# Substitutions in a nanobody against a Leptonema illini DNA polymerase beta domain protein

The target is the DNA polymerase beta domain protein region from Leptonema illini: MTLEAEARKRMVACLTETPIESAYLFGSYATGQAEADSDVDILVKLPPEVNLLQLAKIKRSLEKATGKRVDLLTEEGIAPDIRPFVNRQKILIYERHR

The starting nanobody (VHH) is: QVQLVESGGGSVQPGESLRLSCQASGRPVSSGFIAWYRQAPGKQRELVARILTASIIRYGDSAWGRFTISRDNTRNTVYLQMTSLNVEDTAVYYCNGEWLGLDDPDELYNYWGRGTQVTVSS

Backbone model:
């Protein structure tokens, strides 16, 4: 299964209120292989000034928007052996305009 | 109540490696946003690396590609593995930790270690 259009719209609305610079969907929700209890995997670009409280609020808001558990990943946190898979499957869902 | 103790600093030659340790007490590192900062003489303190989970990591520009941050929850310790060191890496390295309040998760608590000196010279 994939994420519903309304859930993606709610995620984008949440992200516009955060300092996150960009977000990609990856993993089972990006490939269409998600099960009902699958986590939503999101690759994010975080500015250096984001602290723990801001990050906790972002994660909670995304979980409320999707109704699912959310796993956040940064580019620097991608394990080398899975990097090719993440790069092939990722789908841009949000990018801050300048 | 939280204490952060750095160790592993020392003097090395350019091109060598060094591993720094930050041991926390009072709170588990697994629930914290733990970072390494450094300050060279005459310069501003700068971010080297931060870790919340294995998948939420951030490196400063000068560290990316050469340094690796990691965490050992069993020892309540965060490590900074530094490779390909050069003279510009000479600085005092500080451990920083952020935790949310136990009674109020909207409170942010911030702690600093005393630092450990790293010196790279030929």
């Amino acid at each position: 299964m994939t994420l519903e259009a309304e859930a993606r719209k709610r995620m984008v609305a949440c992200l516009t209120e955060t300092p996150i610079e960009s977000a990609y969907l990856f993993g089972s929700y990006a490939t269409g292989q998600a099960e009902a209890d699958s986590d939503v995997d999101i690759l994010v670009k975080l500015p250096p000034e984001v602290n723990l409280l801001q990050l906790a609020k972002i994660k909670r808001s995304l979980e409320k928007a999707t109704g699912k558990r959310v796993d956040l990943l940064t580019e620097e946190g991608i394990a080398p052996d899975i990097r090719p898979f993440v790069n092939r499957q990722k789908i841009l869902i949000y990018e801050r305009h300048r | 109540q939280v204490q952060l103790v750095e160790s592993g600093g020392g003097s090395v030659q350019p091109g060598e490696s060094l591993r720094l340790s930050c041991q926390a007490s009072g709170r588990p590192v697994s629930s914290g946003f733990i970072a390494w900062y450094r300050q060279a003489p005459g310069k501003q303190r700068e971010l080297v690396a931060r870790i919340l989970t294995a998948s939420i990591i951030r490196y400063g520009d000068s560290a990316w590609g050469r340094f690796t941050i990691s965490r050992d929850n069993t020892r309540n310790t965060v490590y900074l593995q530094m490779t390909s060191l050069n003279v510009e890496d000479t600085a005092v390295y500080y451990c920083n930790g952020e935790w949310l309040g136990l009674d109020d998760p909207d409170e942010l608590y911030n702690y600093w270690g005393r630092g450990t000196q790293v010196t790279v010279s030929s």

Numbering is sequential along each chain, without an antibody scheme. On one side of the site, a target loop running through L46, P48, V50 and N51 leads into a helix bearing L52, L53 and L55. On the other, target strand residues L72 and L73 lead to T74, E76 and G77. The binder's CDR1 and CDR3 meet the start of the leucine-rich helix, while CDR2 spans both sides.

All structures here are modeled, so read every effect on binding as a prediction rather than a measurement. Each mutant is built on and compared with the best design so far, called the reference.

## A54V

Binder A54, in CDR2, only grazes target G77. Valine leaves the design about level by the score, and the reference stays. V54 is just as peripheral, so its extra methyl groups probably find little to bury against.

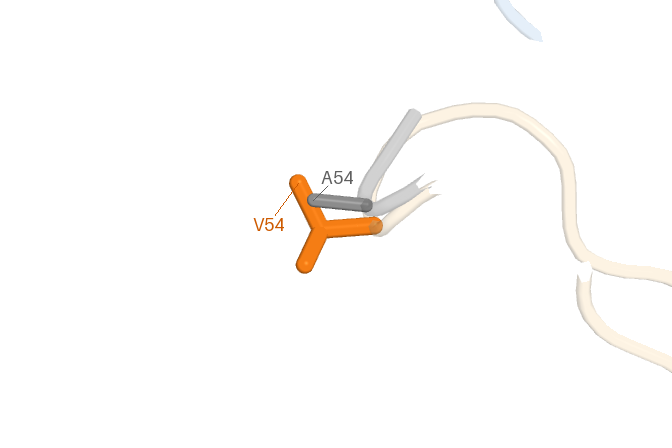
A54V is shown with the old side chain gray and the new one orange; target residues, blue in close-ups, are too distant to be drawn here. The close-ups each come from a single predicted structure, whose polar contacts are dashed; the text goes by what most predictions agree on, which may be fewer bonds.

## E98Y

Binder E98, in CDR3, lies against target N51 and L52 and hydrogen-bonds to the L52 backbone. Tyrosine is predicted to destabilize the complex severely, and no reliable binding mode emerges. A carboxylate suits an exposed backbone NH near the start of a helix, and a bulky phenol probably cannot reproduce that geometry.

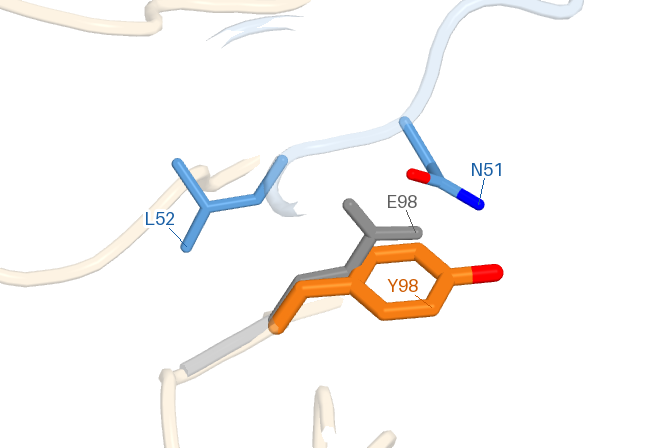
E98Y is overlaid on the reference pose beside target N51 and L52.

## L102P

Binder L102, also in CDR3, has no persistent contact with the target. The proline mutant is far inferior by the score and cannot be placed with confidence. Direct contacts don't explain this. Proline restricts the backbone and removes an NH, so it may distort the loop that presents the contacting residues.

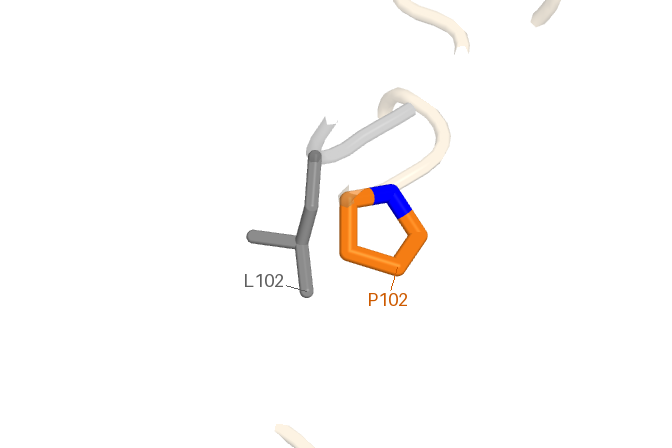
L102P is overlaid on the reference pose, with no target residue near enough to draw.

## I56V + E98A + L108F

Binder I56 rests on target L55 and L72, binder E98 bonds to the target L52 backbone, and binder L108 covers target N51 and L53. Together, the substitutions are predicted to destabilize the complex greatly, leaving its arrangement uncertain. Alanine cannot make the glutamate's hydrogen bond, but the smaller valine or larger phenylalanine could also contribute.

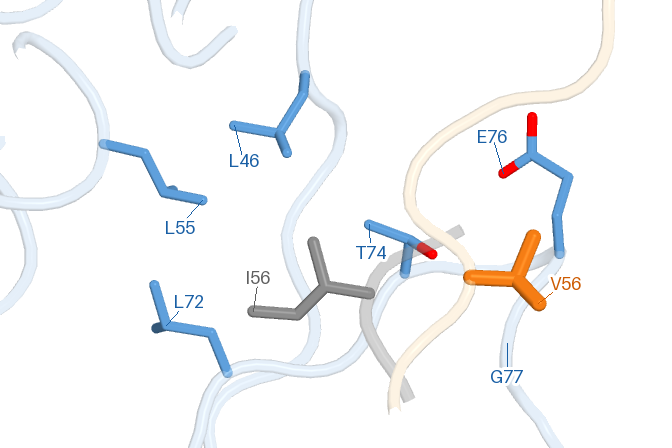
I56V is overlaid on the reference pose among target residues including L55, L72 and T74.

## I57Q + L100Q + L108R

Binder I57 touches target E76 and G77, and its backbone bonds to target T74. Binder L100 and L108 between them cover target N51, L52 and L53. By the score this mutant is far inferior, with no dependable pose. Turning all these aliphatic side chains polar plausibly costs hydrophobic burial, though their effects cannot be separated.

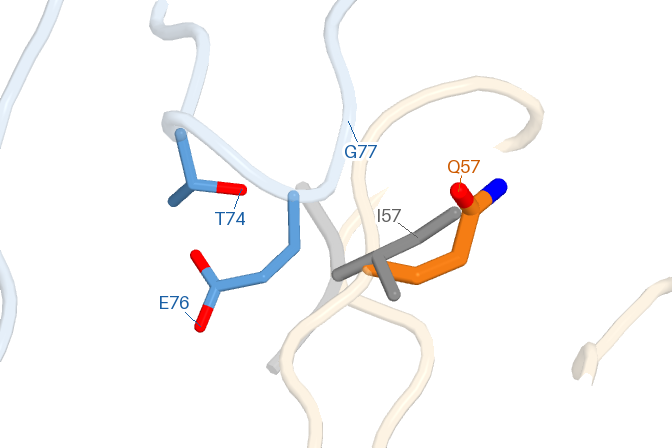
I57Q is overlaid on the reference pose near target T74, E76 and G77.

## W99I + L100R + D106N

In CDR3, W99 brushes target L52, L100 sits on target L52 and L53, and D106 lightly touches target L53 and K57. The combination is inferior by the score.

R100 still meets both leucines, and I99 and N106 remain marginal. Binder W64 gains contact with target E76, as does binder L108 with target L52, but binder R50 loses its hydrogen bond to the target P48 backbone. That loss, or a charge placed against leucines, may outweigh the gains.

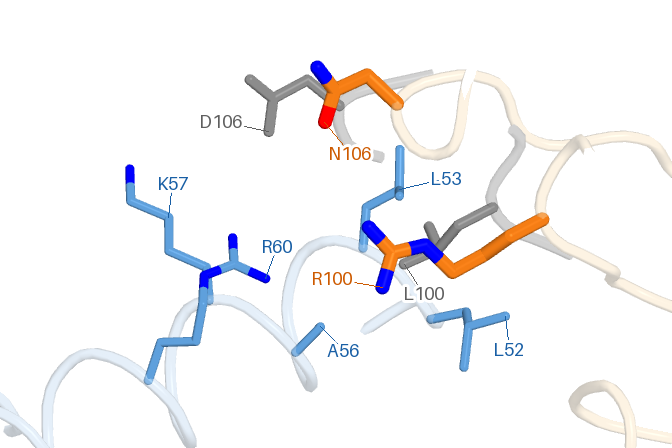
L100R and D106N are shown with target L52, L53, A56, K57 and R60.

## S31G + S55F + I57L

Binder S31, in CDR1, skims target L52. Binder S55 contacts target L73 and hydrogen-bonds to the target L72 backbone, while binder I57 rests on target E76 and G77. Both CDR2 residues bond to target T74 through their backbones. This mutant is predicted to stabilize the complex and becomes the reference.

F55 gives up the bond to target L72, but the other contacts persist and G31 stays peripheral. Leucine may fit better, or the ring may bury more of target L73. The contacts don't single out a cause.

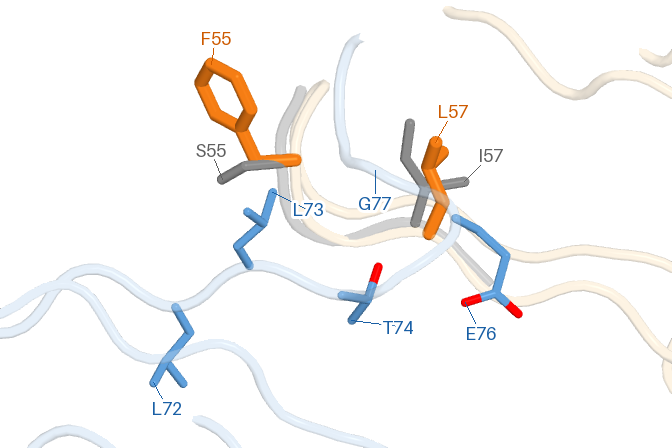
S55F and I57L are shown against target L72, L73, T74, E76 and G77.

## G31V + F55E + D106T

In the new reference, binder G31 grazes target L52, F55 lies on target L73, and D106 forms a salt bridge with target R60. Changing all three is predicted to destabilize the complex.

V31 and E55 keep their predecessors' contacts, while T106 merely brushes target L53. Added packing by binder F33 on target L55 and binder W64 on target E76 does not compensate. The lost salt bridge and a carboxylate beside target L73 are both plausible costs.

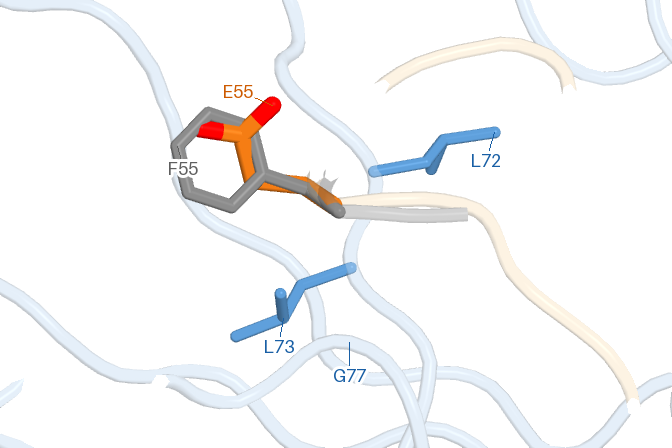
F55E is shown near target L72, L73 and G77.

## F55L + E98D + D106N

These substitutions alter the ring on target L73, the glutamate bonded to the target L52 backbone and the aspartate paired with target R60. The result is far inferior by the score, and its docking is unresolved. D98 may be too short to reach the backbone, and N106 lacks the charge for a salt bridge, but neither change is isolated.

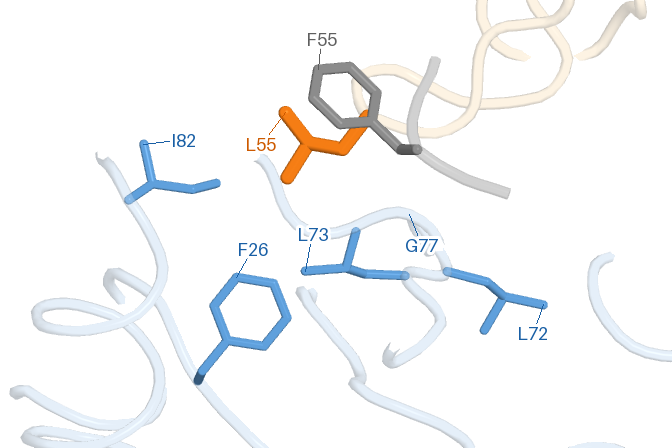
F55L is shown with target F26, L72, L73, G77 and I82.

## L100Y

Binder L100 nestles against target L52 and L53. A large destabilization of the complex is predicted with tyrosine, and the model finds no trustworthy placement. This leucine patch probably suits a compact aliphatic partner better than a long, flat ring with a polar tip.

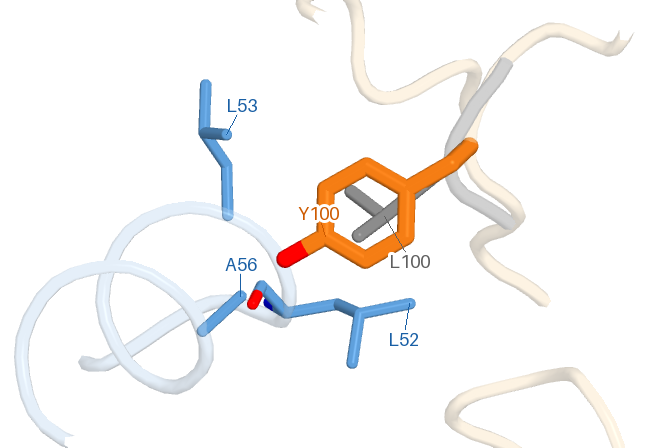
L100Y is overlaid on the reference pose by target L52, L53 and A56.

## L57Y + R58K

Binder L57 contacts target E76 and G77, and its neighbor R58 hydrogen-bonds to the target L46 backbone. The pair is predicted to destabilize the complex strongly, with no clear pose to inspect. Tyrosine may crowd its site, or the shorter lysine may put a charge in a poor location.

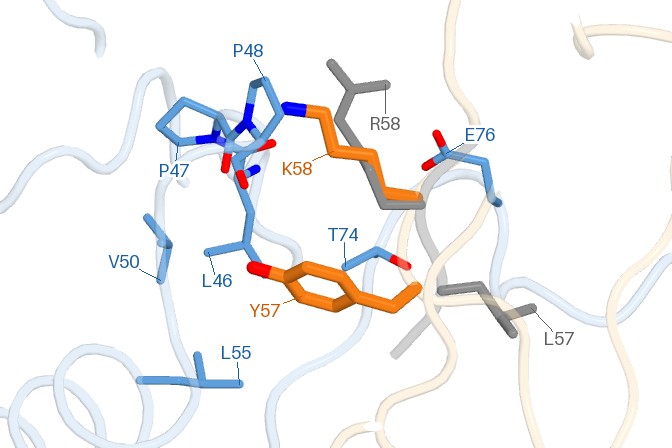
L57Y and R58K are overlaid on the reference pose near target residues including L46, P48, T74 and E76.

## L57F

Here only binder L57 changes, where it lies over target E76 and G77. Phenylalanine is inferior by the score. It keeps that packing and the backbone bond to target T74, so no lost contact explains the drop. A rigid ring may simply fit less well than leucine.

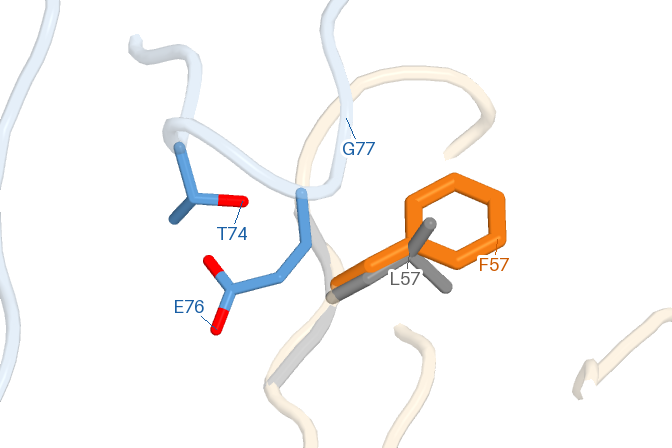
L57F is shown with target T74, E76 and G77.

## L108E

Binder L108 sits against target N51 and L53. Glutamate is predicted to destabilize the complex sharply, and the binding geometry becomes uncertain. The likely problem is that a carboxylate is costly to strip of water and makes poor cover for target L53.

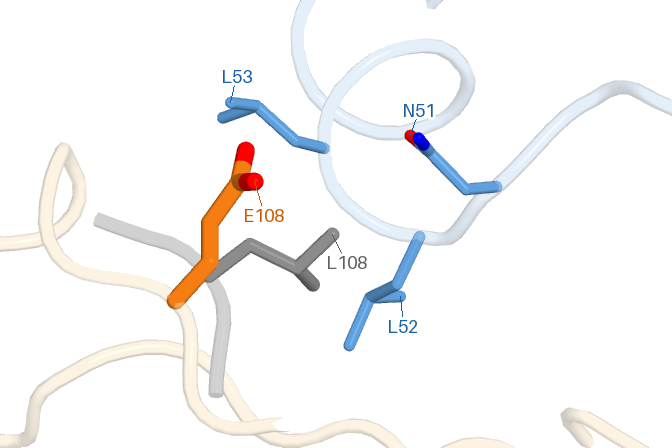
L108E is overlaid on the reference pose beside target N51, L52 and L53.

## L57F + L108W

Aromatics replace two binder leucines, L57 on target E76 and G77 and L108 on target N51 and L53. The mutant is far inferior by the score and lacks a convincing pose. L57F alone costs less, which suggests that tryptophan adds a penalty, perhaps through its bulk.

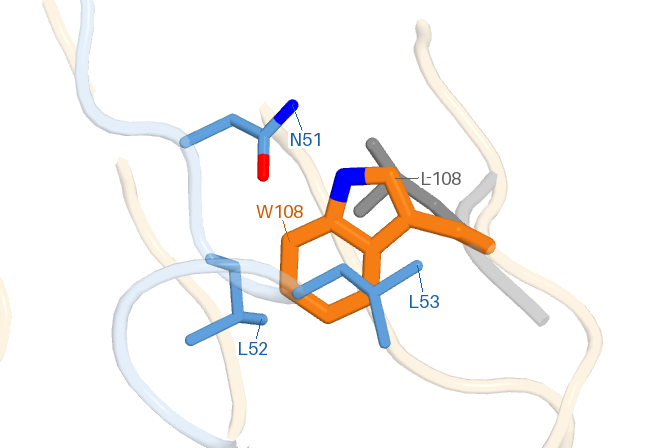
L108W is overlaid on the reference pose next to target N51, L52 and L53.

## F55L + L100V

Binder F55 covers target L73, and binder L100 meets target L52 and L53. Shrinking both is predicted to destabilize the complex greatly, and no new contacts can be assigned reliably. Valine may fall short of the leucine pair, although F55L is never tested alone and could share the blame.

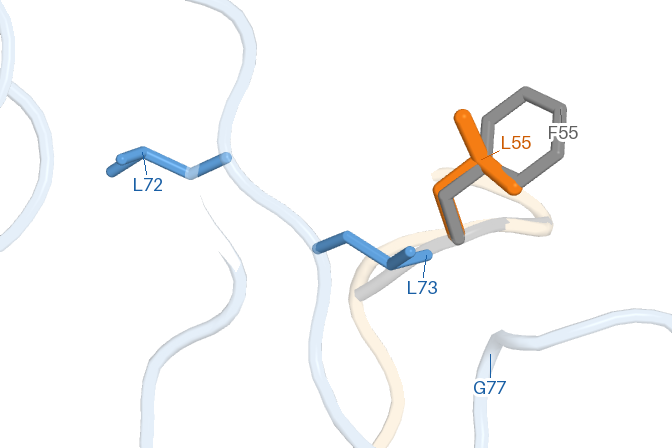
F55L is shown beside target L72, L73 and G77.

## R58L

Binder R58 donates a hydrogen bond to the target L46 backbone. Its salt bridge to target E76, seen in the starting design, is not evident in the reference. Leucine is superior by the score, and this mutant becomes the reference.

L58 packs against target L46 in place of the hydrogen bond. A nonpolar contact here probably pays better than partly burying a charge.

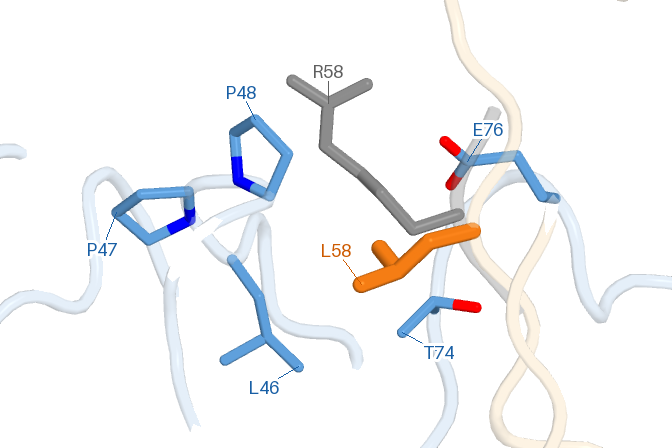
R58L is shown among target L46, P47, P48, T74 and E76.

## A54Q + I56T + L58P

Binder A54 skims target G77, I56 lies on target L55 and L72, and L58 touches target L46. This set is predicted to destabilize the complex severely.

The binder shifts: Q54 meets target L52, T56 hydrogen-bonds to target D71, and P58 has no lasting contact. Despite some new packing, binder F55 and L57 lose their backbone bonds to target T74, and L57 leaves target E76. Proline and a more polar residue at 56 may together pull CDR2 out of register.

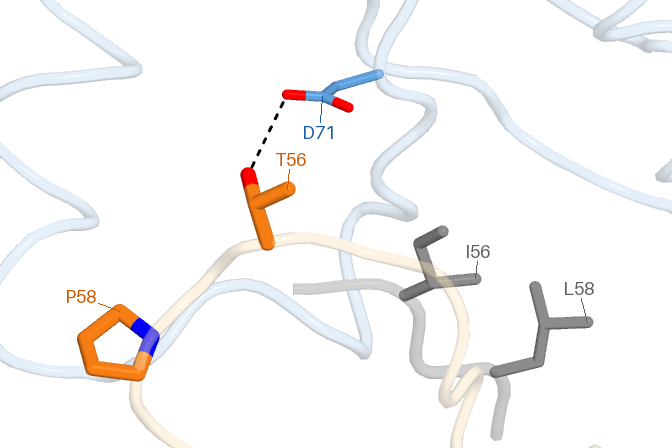
I56T and L58P are shown with target D71, with the old binder laid onto the new pose.

## Y59V + D106F + L108F

Binder Y59 rests on target E76, D106 pairs with target R60, and L108 covers target N51 and L53. By the score, the mutant is inferior.

V59 keeps its contact and adds a backbone hydrogen bond to target E76, and F108 retains the leucine's partners. F106 only grazes target L53 and R60. The missing salt bridge is a reasonable suspect, though the other size changes may matter too.

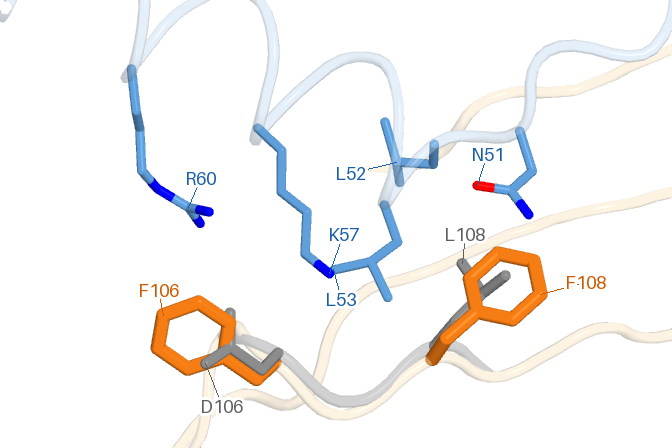
L108F and D106F are shown with target N51, L52, L53, K57 and R60.

## F55S + I56L

Binder F55 contacts target L73 and pairs backbone to backbone with target T74, while binder I56 touches target L55 and L72. The substitutions are predicted to stabilize the complex, and both are kept.

The restored S55 preserves both interactions, and L56 now lies on target L72 and T74. Packing also increases between binder F33 and target V50, and between binder E98 and target L52. Leucine's different branching may let the interface settle more closely. Neither substitution is isolated, but the ring at 55 appears dispensable in this setting.

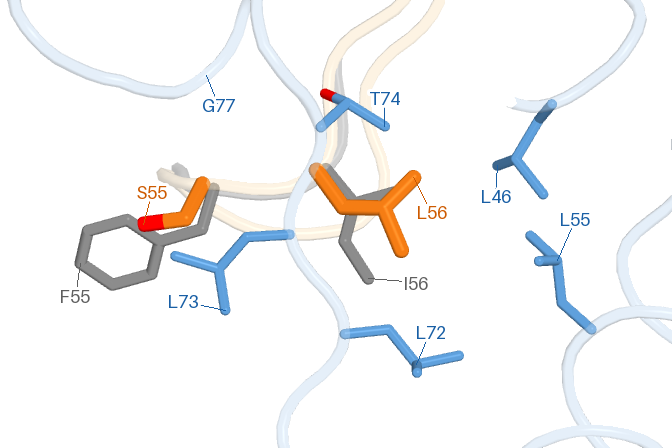
F55S and I56L are shown with target L46, L55, L72, L73, T74 and G77.

## The final design and what the predictions favor

This last mutant is the best overall. It carries S31G + I56L + I57L + R58L, is far superior to the start by the score, and has a confidently modeled interface.

Its sequence is: QVQLVESGGGSVQPGESLRLSCQASGRPVSGGFIAWYRQAPGKQRELVARILTASLLLYGDSAWGRFTISRDNTRNTVYLQMTSLNVEDTAVYYCNGEWLGLDDPDELYNYWGRGTQVTVSS

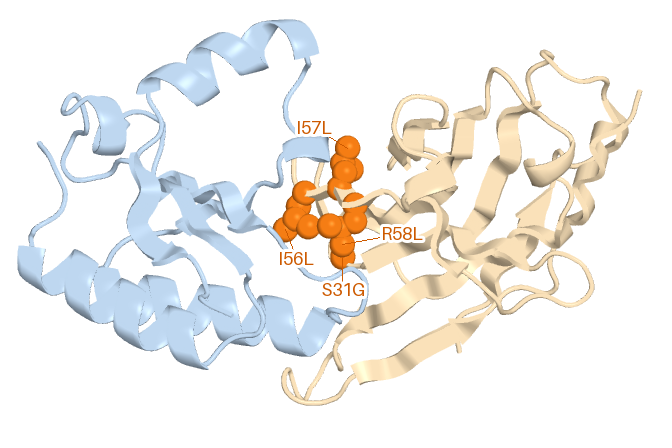
The final complex is shown with the target pale blue, the binder pale orange and side chains that differ from the start as orange spheres.

In CDR2, the predictions favor a backbone that hydrogen-bonds to target T74 through positions 55 and 57, supported by aliphatic side chains. Binder L56 meets target L72 and T74, L57 covers target E76 and G77, and L58 rests on target L46. Of these, only L58 has its predicted benefit shown by a single substitution. Serine suffices at 55.

In CDR3, they favor glutamate at 98 for the target L52 backbone and leucines at 100 and 108 over target N51, L52 and L53. Aspartate at 106 suits target R60, though that evidence comes only from combined substitutions. Binder F33 packs around the start of the same helix, and binder R50 bonds to the backbone of target P48 and V50, but neither is varied.

The predictions argue against aromatics at binder positions 57, 98 and 100, charge or much extra bulk facing the target's leucine patch, and proline at 102 and possibly 58. Across this site, they favor leucine-sized hydrophobic groups that leave the hydrogen bonds to target L52 and T74 in place.